Student: An isoleucine sits between two aspartates on a helix of this target. What surrounds it?

Tutor: More isoleucines, a second helical stretch bearing lysine and arginine, and a tail rich in aromatic residues. The protein is annotated as a vesicular acetylcholine transporter from Lactobacillaceae, possibly a single domain. Every structure and binding change here is a computational prediction, not an observation.

Student: The target sequence is MSESYNKKDILDILSKLYNNLPPQNYANLRDNVLQSADKITKGSNPLPIVNLLINELTDIIIDNVGHDIPSVIETTNISLKRWIKKHNKGLWISDYGSLYGGNIF

The starting antibody Fv is VH: QVQLVESGAEVKKPGSSVKVSCKASGGTLLDSIISWVRQAPGQGPEWMGGIDPFEDITKYAPKFQGRVTITADDFAGTVYMELSSLRSEDTAMYYCAKDFARGGSAVVPVWGKGTTVTVSS VL: QSVLTQPPSVSAAPGQKVTISCSGSSSNIGGALVSWYQQLPGTAPKLLIYDNNKRPSGIPDRFSGSKSGTSATLGITGLQTGDEADYYCGTYDRSTSEPQVFGGGTKLTVL

Structure prediction before any mutation:
Amino acid sequence: MSESYNKKDILDILSKLYNNLPPQNYANLRDNVLQSADKITKGSNPLPIVNLLINELTDIIIDNVGHDIPSVIETTNISLKRWIKKHNKGLWISDYGSLYGGNIF
Amino acid sequence: QVQLVESGAEVKKPGSSVKVSCKASGGTLLDSIISWVRQAPGQGPEWMGGIDPFEDITKYAPKFQGRVTITADDFAGTVYMELSSLRSEDTAMYYCAKDFARGGSAVVPVWGKGTTVTVSS
Amino acid sequence: QSVLTQPPSVSAAPGQKVTISCSGSSSNIGGALVSWYQQLPGTAPKLLIYDNNKRPSGIPDRFSGSKSGTSATLGITGLQTGDEADYYCGTYDRSTSEPQVFGGGTKLTVL
Repeated sequence: MSESYNKKDILDILSKLYNNLPPQNYANLRDNVLQSADKITKGSNPLPIVNLLINELTDIIIDNVGHDIPSVIETTNISLKRWIKKHNKGLWISDYGSLYGGNIF
Repeated sequence: QVQLVESGAEVKKPGSSVKVSCKASGGTLLDSIISWVRQAPGQGPEWMGGIDPFEDITKYAPKFQGRVTITADDFAGTVYMELSSLRSEDTAMYYCAKDFARGGSAVVPVWGKGTTVTVSS
Repeated sequence: QSVLTQPPSVSAAPGQKVTISCSGSSSNIGGALVSWYQQLPGTAPKLLIYDNNKRPSGIPDRFSGSKSGTSATLGITGLQTGDEADYYCGTYDRSTSEPQVFGGGTKLTVL
């Protein structure tokens, strides 16, 4: 397994999310995306950062059930999960929230 | 926005099997677990099992282990639940649902309209 | 037999307040996040409260949730006749690794 994560892949995903979020209703998410991108660029481990972003996107989806949200929220949720699977292979155990439950109550 | 629709109501004889489908419209099945939950008349919901269609991994409630099979067809955007060895106690409304499991809990924000399975001799 | 225990029914007059309890154990409510669902007659359940006390957009603030120890509580103030429904708690159970266990339900009658 490569120890060097493809920074371009994750930063491209984050850039697409940021650029497609309306700033008025998603200021906190936009700020978190910028901070996440900065940390990854500076060499922080992306896995915990991506996991937190997945949780935040999931919260937005749940909170807005029955209402329209930018489609980029749903598609980025899937893209980040796909990125985790690609870069955390062998540590992934799917038992209903093991990705989230291994570090979170 | 996203809606889940189960296949049509069924009447079955004891000892037979039923297979119910669940389709999404206006969204995707890939961003959550898809759970099957049943509700007998006058009773609370009962989780039967679920599938992570992104990982194609299933989990079943102990009560239904051995009788229930949940599968997914990612290209068709469909999840199936098959319940075998039917008995009268299996008469219930059956729901598919989007289940956002996280942190040792699950939140079910989207429920299908439900479909009735009636088991009578 | 439900792992989570709810009173079978509660009632109150329009404009009043009720609480609905949900009793569990350290393997579920005590260590996991609680959701509440409203089921109007003839309809599928609807998410009302998630993560113990959060309301999805569009749920009025007269609905509230809380958790203490191994019990959770749904509060409803300013009761309306349209609140007549069955209410269910739900959560994860670590002892059986069941991602969803539900209470048996509480029927709310608004008199």

How do we tell their residues apart?

Tutor: H: and L: mark the binder's heavy and light chains, and target residues have no prefix, so that isoleucine is Ile62. Numbering is sequential along each chain. Each trial is compared with the baseline, the best design so far.

Student: In the model, do H:Asp31 to Lys, L:Pro56 to Asp and L:Pro99 to Leu tighten or loosen the complex?

Tutor: They loosen it greatly, leaving no reliable pose. In the baseline, H:Asp31 of CDR-H1 lies against Ile78 near Glu74, L:Pro56 touches Asp63, and L:Pro99 touches Tyr96. Lysine could ease the repulsion with Glu74, while the new aspartate could repel Asp63, but their effects cannot be separated.

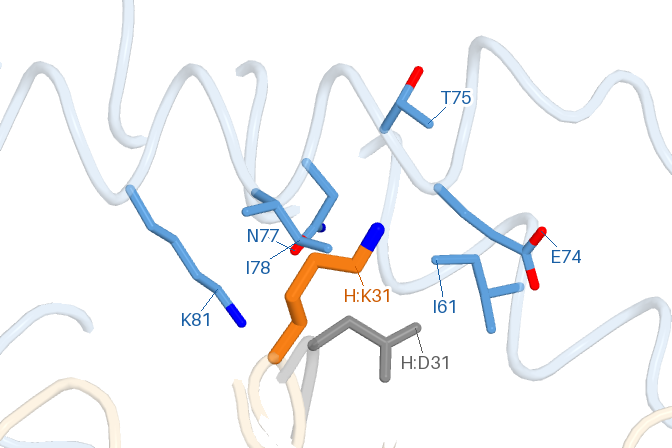
H:Asp31 to Lys, overlaid on the baseline pose near Glu74, Ile78 and Lys81, with the old side chain gray, the new one orange and target residues blue. The close-ups each come from a single predicted structure, whose polar contacts are dashed; the text follows the consensus of the predictions, so the two can differ.

Student: Would H:Ser35 to Tyr with L:Asp51 to Pro count as affinity-maturing?

Tutor: No, predicted affinity erodes badly, and the pose becomes uncertain. H:Ser35 has no stable target contact, and L:Asp51 sits near the like-charged Asp59. A bulky ring or a backbone-restricting proline might distort the antibody's loops.

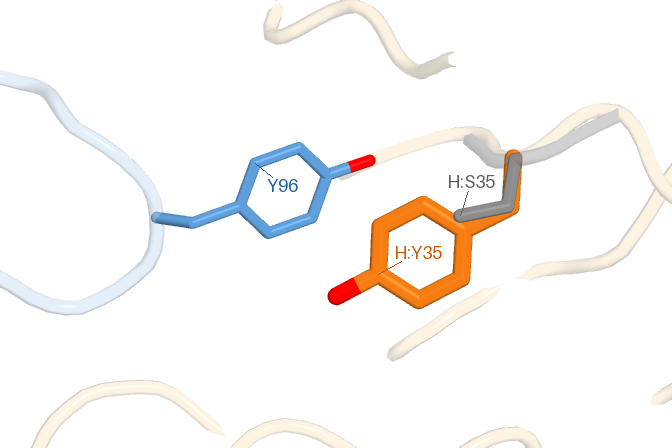
H:Ser35 to Tyr, overlaid on the baseline pose with Tyr96.

Student: Is L:Tyr50 to Asp with L:Arg55 to Lys an improvement or a regression?

Tutor: A large predicted regression, with no dependable pose. The framework residue L:Tyr50 rests on Ile62 and hydrogen-bonds to Asp63, which L:Arg55 only grazes. Replacing that ring with an acid beside an acidic helix is the likelier culprit.

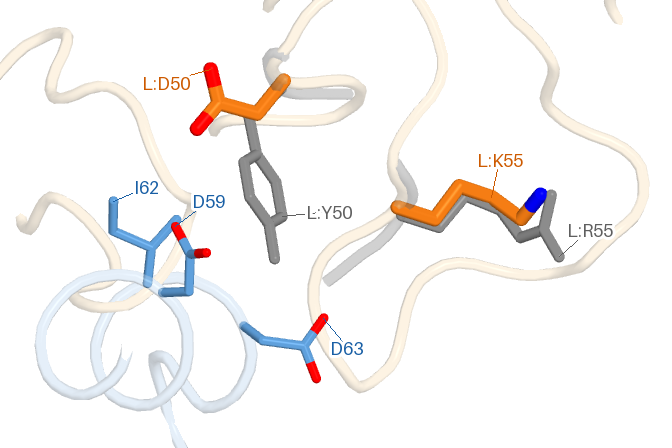
L:Tyr50 to Asp and L:Arg55 to Lys, overlaid on the baseline pose with Asp59, Ile62 and Asp63.

Student: Gain, loss or no change from H:Thr28 to Ser with L:Pro99 to Gly?

Tutor: A large predicted loss, and the model cannot place the binder reliably. H:Thr28 brushes Ile78, and L:Pro99 in CDR-L3 leans on Tyr96. Glycine removes the ring and may make that loop too flexible.

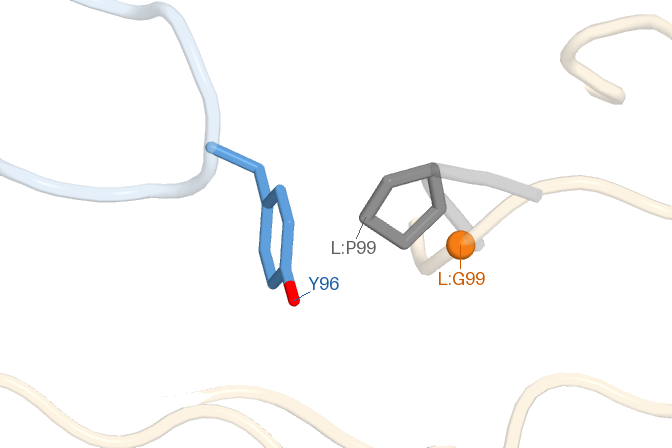
L:Pro99 to Gly, overlaid on the baseline pose with Tyr96.

Student: Verdict on H:Pro109 to Met?

Tutor: Detrimental, by prediction. This CDR-H3 proline lies against Ile62 and Val65. Methionine also reaches Ile61, but the pose shifts and H:Val107 loses Ile62. Proline's compact, rigid shape may matter more than extra reach.

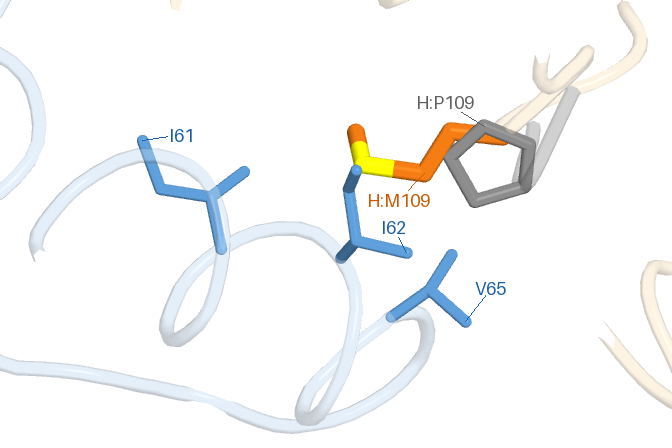
H:Pro109 to Met, with Ile61, Ile62 and Val65.

Student: Do H:Phe100 to Trp and L:Tyr50 to Ile tighten or loosen the modelled complex?

Tutor: They loosen it sharply, and no trustworthy pose remains. H:Phe100 in CDR-H3 covers Thr58, Ile61 and Ile62, while L:Tyr50 also meets Ile62. Tryptophan may crowd this patch, and isoleucine cannot supply the hydrogen bond to Asp63.

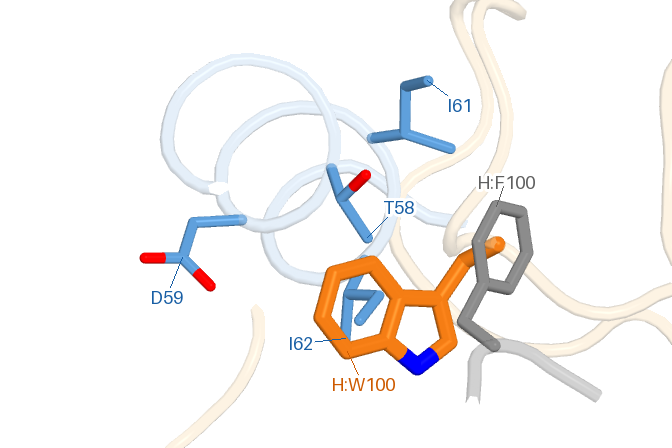
H:Phe100 to Trp, overlaid on the baseline pose with Thr58, Ile61 and Ile62.

Student: Do H:Lys59 to Asn and H:Arg102 to Tyr mature affinity?

Tutor: No, predicted affinity erodes. H:Arg102 trades its salt bridge with Asp59 for a tyrosine's hydrogen bond and packing. In the shifted pose, H:Asn59 gains Ile104 and Phe105, and H:Ala101 meets the target's Tyr100. These additions may not repay the lost charge pair.

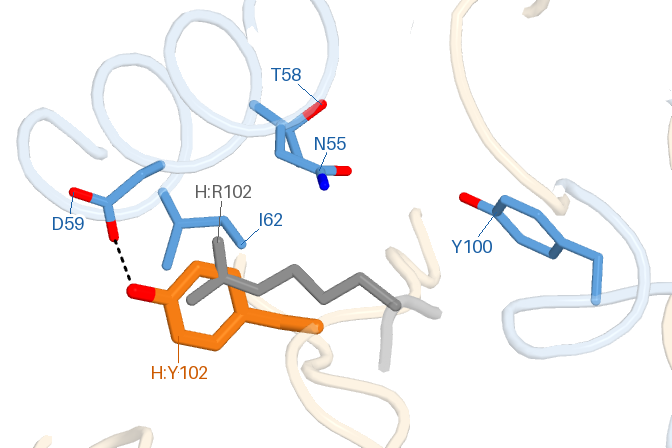
H:Arg102 to Tyr, with Asn55, Thr58, Asp59 and Ile62.

Student: Improvement or regression from H:Phe54 to Leu, H:Phe100 to Tyr and L:Glu98 to Arg?

Tutor: A predicted improvement, and the new baseline. In CDR-H2, H:Leu54 keeps Lys81 and Arg82 but releases Lys85. H:Tyr100 covers the same patch as the phenylalanine, and L:98 has no stable contact either way. The pose shifts, parting H:Ile33, H:Ala101 and L:Pro99 from Tyr96. The contacts don't explain the gain, and no single mutation can claim it.

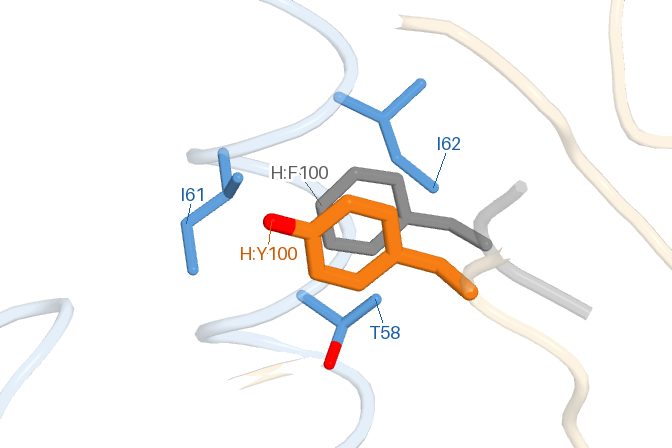
H:Phe100 to Tyr, with Thr58, Ile61 and Ile62.

Student: Gain, loss or no change from H:Glu55 to Phe?

Tutor: A predicted gain, which is carried forward. By now this CDR-H2 glutamate merely rests against Lys85, without its original salt bridge. Phenylalanine contacts Lys81, Lys85 and Ile93 as the pose adjusts. Lysines have long hydrocarbon stems, which probably give the ring a good surface despite their charged tips.

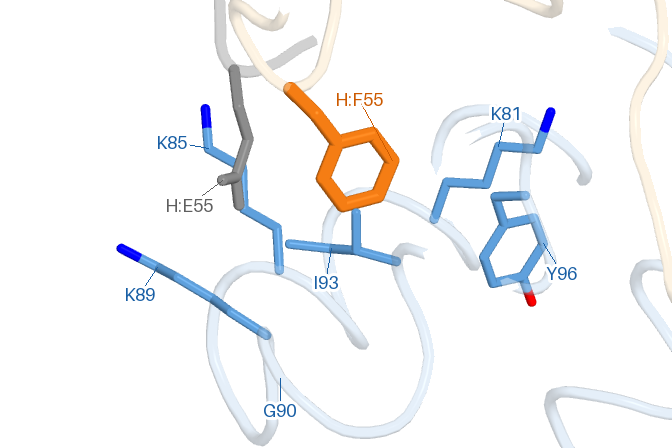
H:Glu55 to Phe, with Lys81, Lys85, Ile93 and Tyr96.

Student: Verdict on L:Ser57 to Tyr?

Tutor: Predicted to be about neutral, so serine stays. The pose shifts, but the CDR-L2 backbone still hydrogen-bonds to the backbone of Asp63. A hydrogen bond to His67 gives way to packing against it, apparently an even trade.

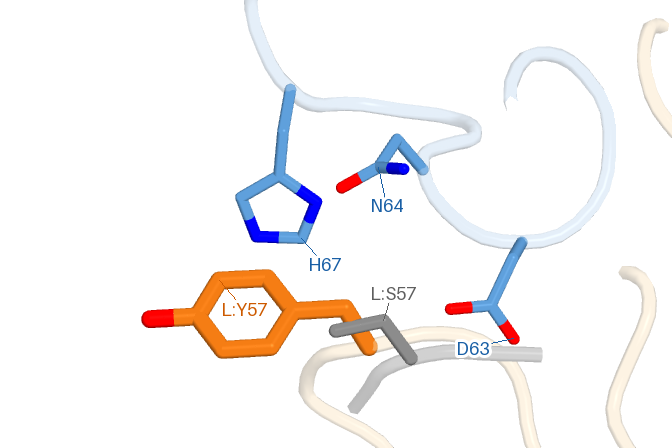
L:Ser57 to Tyr, with Asp63, Asn64 and His67.

Student: Do H:Leu30 to Val and L:Tyr50 to Ile tighten or loosen the complex?

Tutor: They loosen it greatly in the model. H:Val30 still touches Ile78, as leucine does. L:Ile50 keeps Ile62 but loses both packing and hydrogen bonding with Asp63. That points toward the tyrosine, although it is never changed alone.

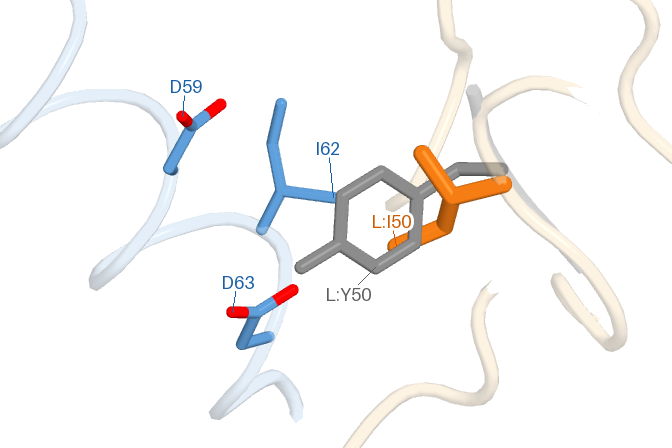
L:Tyr50 to Ile, with Asp59, Ile62 and Asp63.

Student: Would H:Thr58 to Ile, H:Pro109 to Met and L:Arg55 to Asn be affinity-maturing?

Tutor: No, predicted affinity falls steeply. H:58 stays clear of the target, and L:55 still only skims Asp63. H:Met109 spreads from the proline's contact with Val65 onto Ile61 and Ile62. It is unfavorable alone on an earlier baseline, so it may contribute, but the contacts don't explain so large a drop.

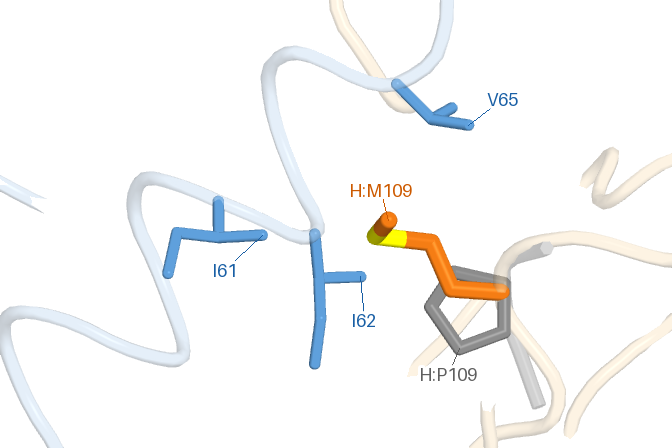
H:Pro109 to Met, with Ile61, Ile62 and Val65.

Student: Is H:Arg102 to Tyr with H:Pro109 to Leu an improvement or a regression?

Tutor: A large predicted regression. H:Tyr102 touches Asn55, Thr58 and Ile62, but a hydrogen bond again replaces the Asp59 salt bridge. H:Leu109 adds Ile62 to Val65. The pose shifts, giving L:Ser57 another bond to Asp63 while H:Tyr100 loses Ile62. The newcomers may be displacing a better-fitting ring.

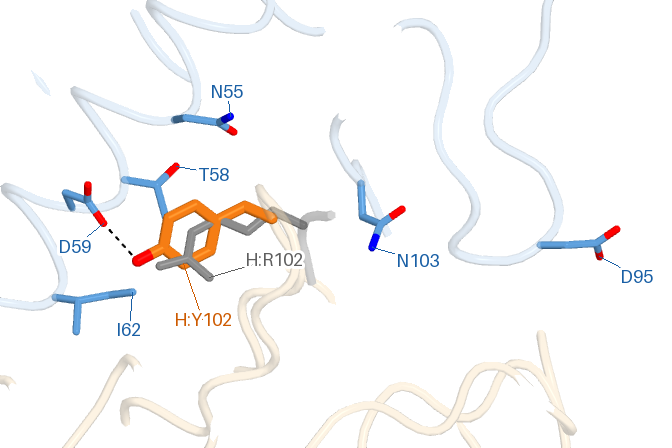
H:Arg102 to Tyr, with Asn55, Thr58, Asp59 and Ile62.

Student: Gain, loss or no change from H:Lys59 to Ile, H:Tyr100 to Gly and L:Pro99 to Asp?

Tutor: A heavy predicted loss, without a credible pose. H:Lys59 only brushes the target's Tyr100, and L:Pro99 no longer has a stable contact. Glycine at H:100 strips the ring from Thr58, Ile61 and Ile62, making it the main suspect.

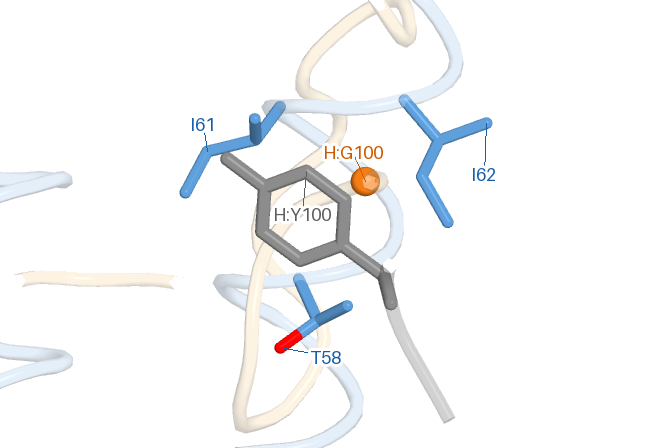
H:Tyr100 to Gly, overlaid on the baseline pose with Thr58, Ile61 and Ile62.

Student: Verdict on H:Gly27 to Thr, H:Asp31 to Tyr and L:Tyr92 to Trp?

Tutor: Strongly detrimental in the model. H:27 and L:92 have little or no target contact. H:Tyr31 keeps Ile78 and hydrogen-bonds to Arg82, but the aspartate's backbone bond to Lys81 disappears. As the pose shifts, H:Leu30 loses Ile78, H:Leu54 loses Arg82 and H:Phe55 loses Lys81. Added bulk may be prying these neighbors away.

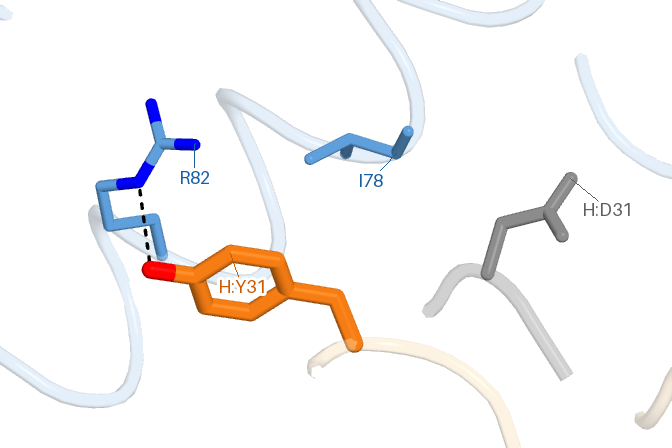
H:Asp31 to Tyr, with the old binder overlaid on the new pose beside Ile78 and Arg82.

Student: Do H:Ala101 to Met and H:Gly103 to Arg tighten or loosen the modelled complex?

Tutor: They tighten it, and both join the baseline. Previously, these CDR-H3 residues touch Gly97 and graze Asp95, respectively. In the shifted pose, H:Met101 lies against Asn103 and Phe105. H:Arg103 forms a salt bridge with Asp59, and its backbone hydrogen-bonds to Gly102 and Asn103. Together they seem to link the acidic helix to the target's tail.

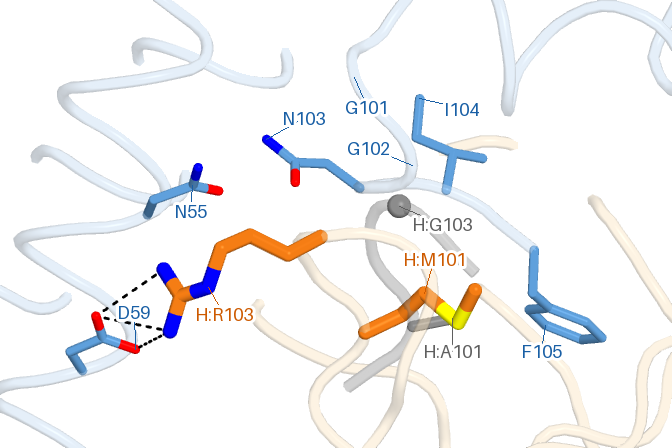
H:Ala101 to Met and H:Gly103 to Arg, with Asp59, Gly102, Asn103 and Phe105.

Student: Would H:Met101 to Ile with H:Arg103 to Gly mature affinity?

Tutor: No, predicted affinity declines. H:Ile101 keeps Phe105 and exchanges Asn103 for the target's Tyr100. H:Gly103 loses the salt bridge and backbone bonds, only skimming the tail. This suggests the arginine matters, though both positions change together again.

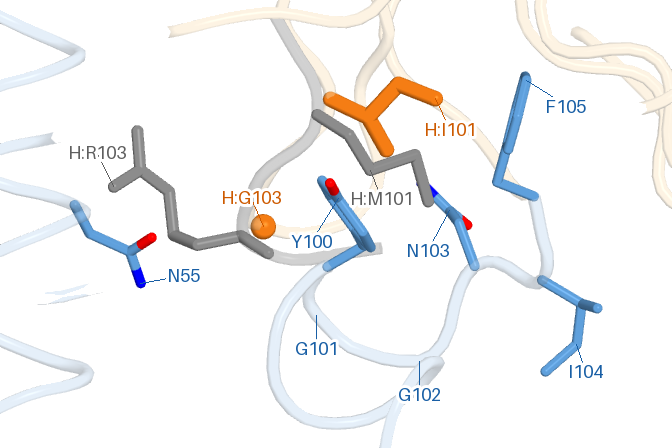
H:Met101 to Ile and H:Arg103 to Gly, with the target's Tyr100, Gly102, Asn103 and Phe105.

Student: Improvement or regression from H:Tyr100 to Thr with L:Pro56 to His?

Tutor: A large predicted regression, with no reliable pose. Threonine is probably too short to cover Thr58, Ile61 and Ile62 as the ring does, and histidine may disturb CDR-L2 where proline meets Asp63.

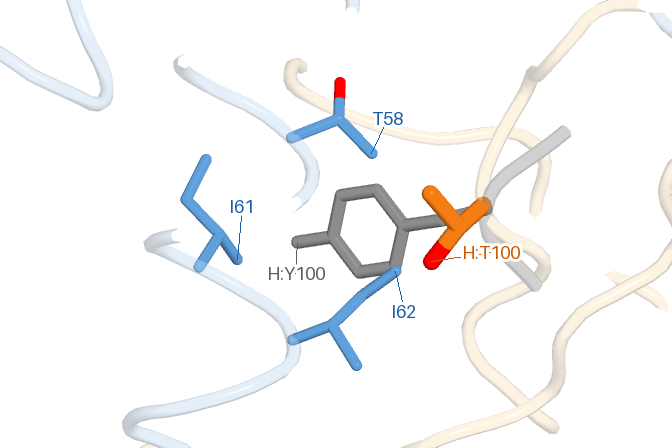
H:Tyr100 to Thr, overlaid on the baseline pose with Thr58, Ile61 and Ile62.

Student: Which design comes out best overall?

Tutor: The one carrying H:Phe54 to Leu, H:Glu55 to Phe, H:Phe100 to Tyr, H:Ala101 to Met, H:Gly103 to Arg and L:Glu98 to Arg. It is predicted to bind far better than the start, with a confidently modelled interface.

Its sequence is VH: QVQLVESGAEVKKPGSSVKVSCKASGGTLLDSIISWVRQAPGQGPEWMGGIDPLFDITKYAPKFQGRVTITADDFAGTVYMELSSLRSEDTAMYYCAKDYMRRGSAVVPVWGKGTTVTVSS VL: QSVLTQPPSVSAAPGQKVTISCSGSSSNIGGALVSWYQQLPGTAPKLLIYDNNKRPSGIPDRFSGSKSGTSATLGITGLQTGDEADYYCGTYDRSTSRPQVFGGGTKLTVL

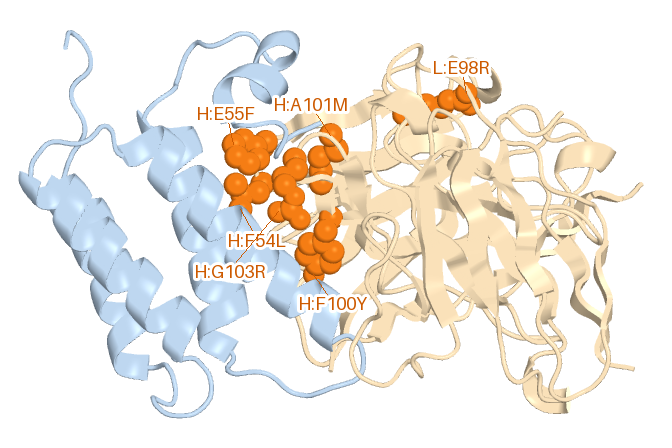
The whole final complex, with the target pale blue, the binder pale orange and side chains that differ from the start as orange spheres.

Student: What does this target want from a binder?

Tutor: Around Ile62, the predictions favor aromatic rings: tyrosine or phenylalanine at H:100 over Thr58 and Ile61, and tyrosine at L:50, whose hydroxyl can reach Asp63. Nearby they favor a compact proline at H:109 against Val65, and arginines at H:102 and H:103 pairing with Asp59.

On the basic helix they favor phenylalanine at H:55 against Lys81 and Lys85; in the final model it also meets Ile84, Tyr96 and Ile104. H:Leu30 and H:Leu54 cover Ile78, while H:Met101 and the H:Arg103 backbone hold the tail from Gly102 to Phe105.

They disfavor shrinking H:100, replacing L:Tyr50, giving up the Asp59 salt bridges or putting longer side chains at H:109. Variants that remove the acids at H:31 or L:51 also fare poorly, despite the like charges nearby. Most of this evidence comes from combined mutations, so individual blame is uncertain. Above all, the predictions favor new contacts that leave the existing packing in place.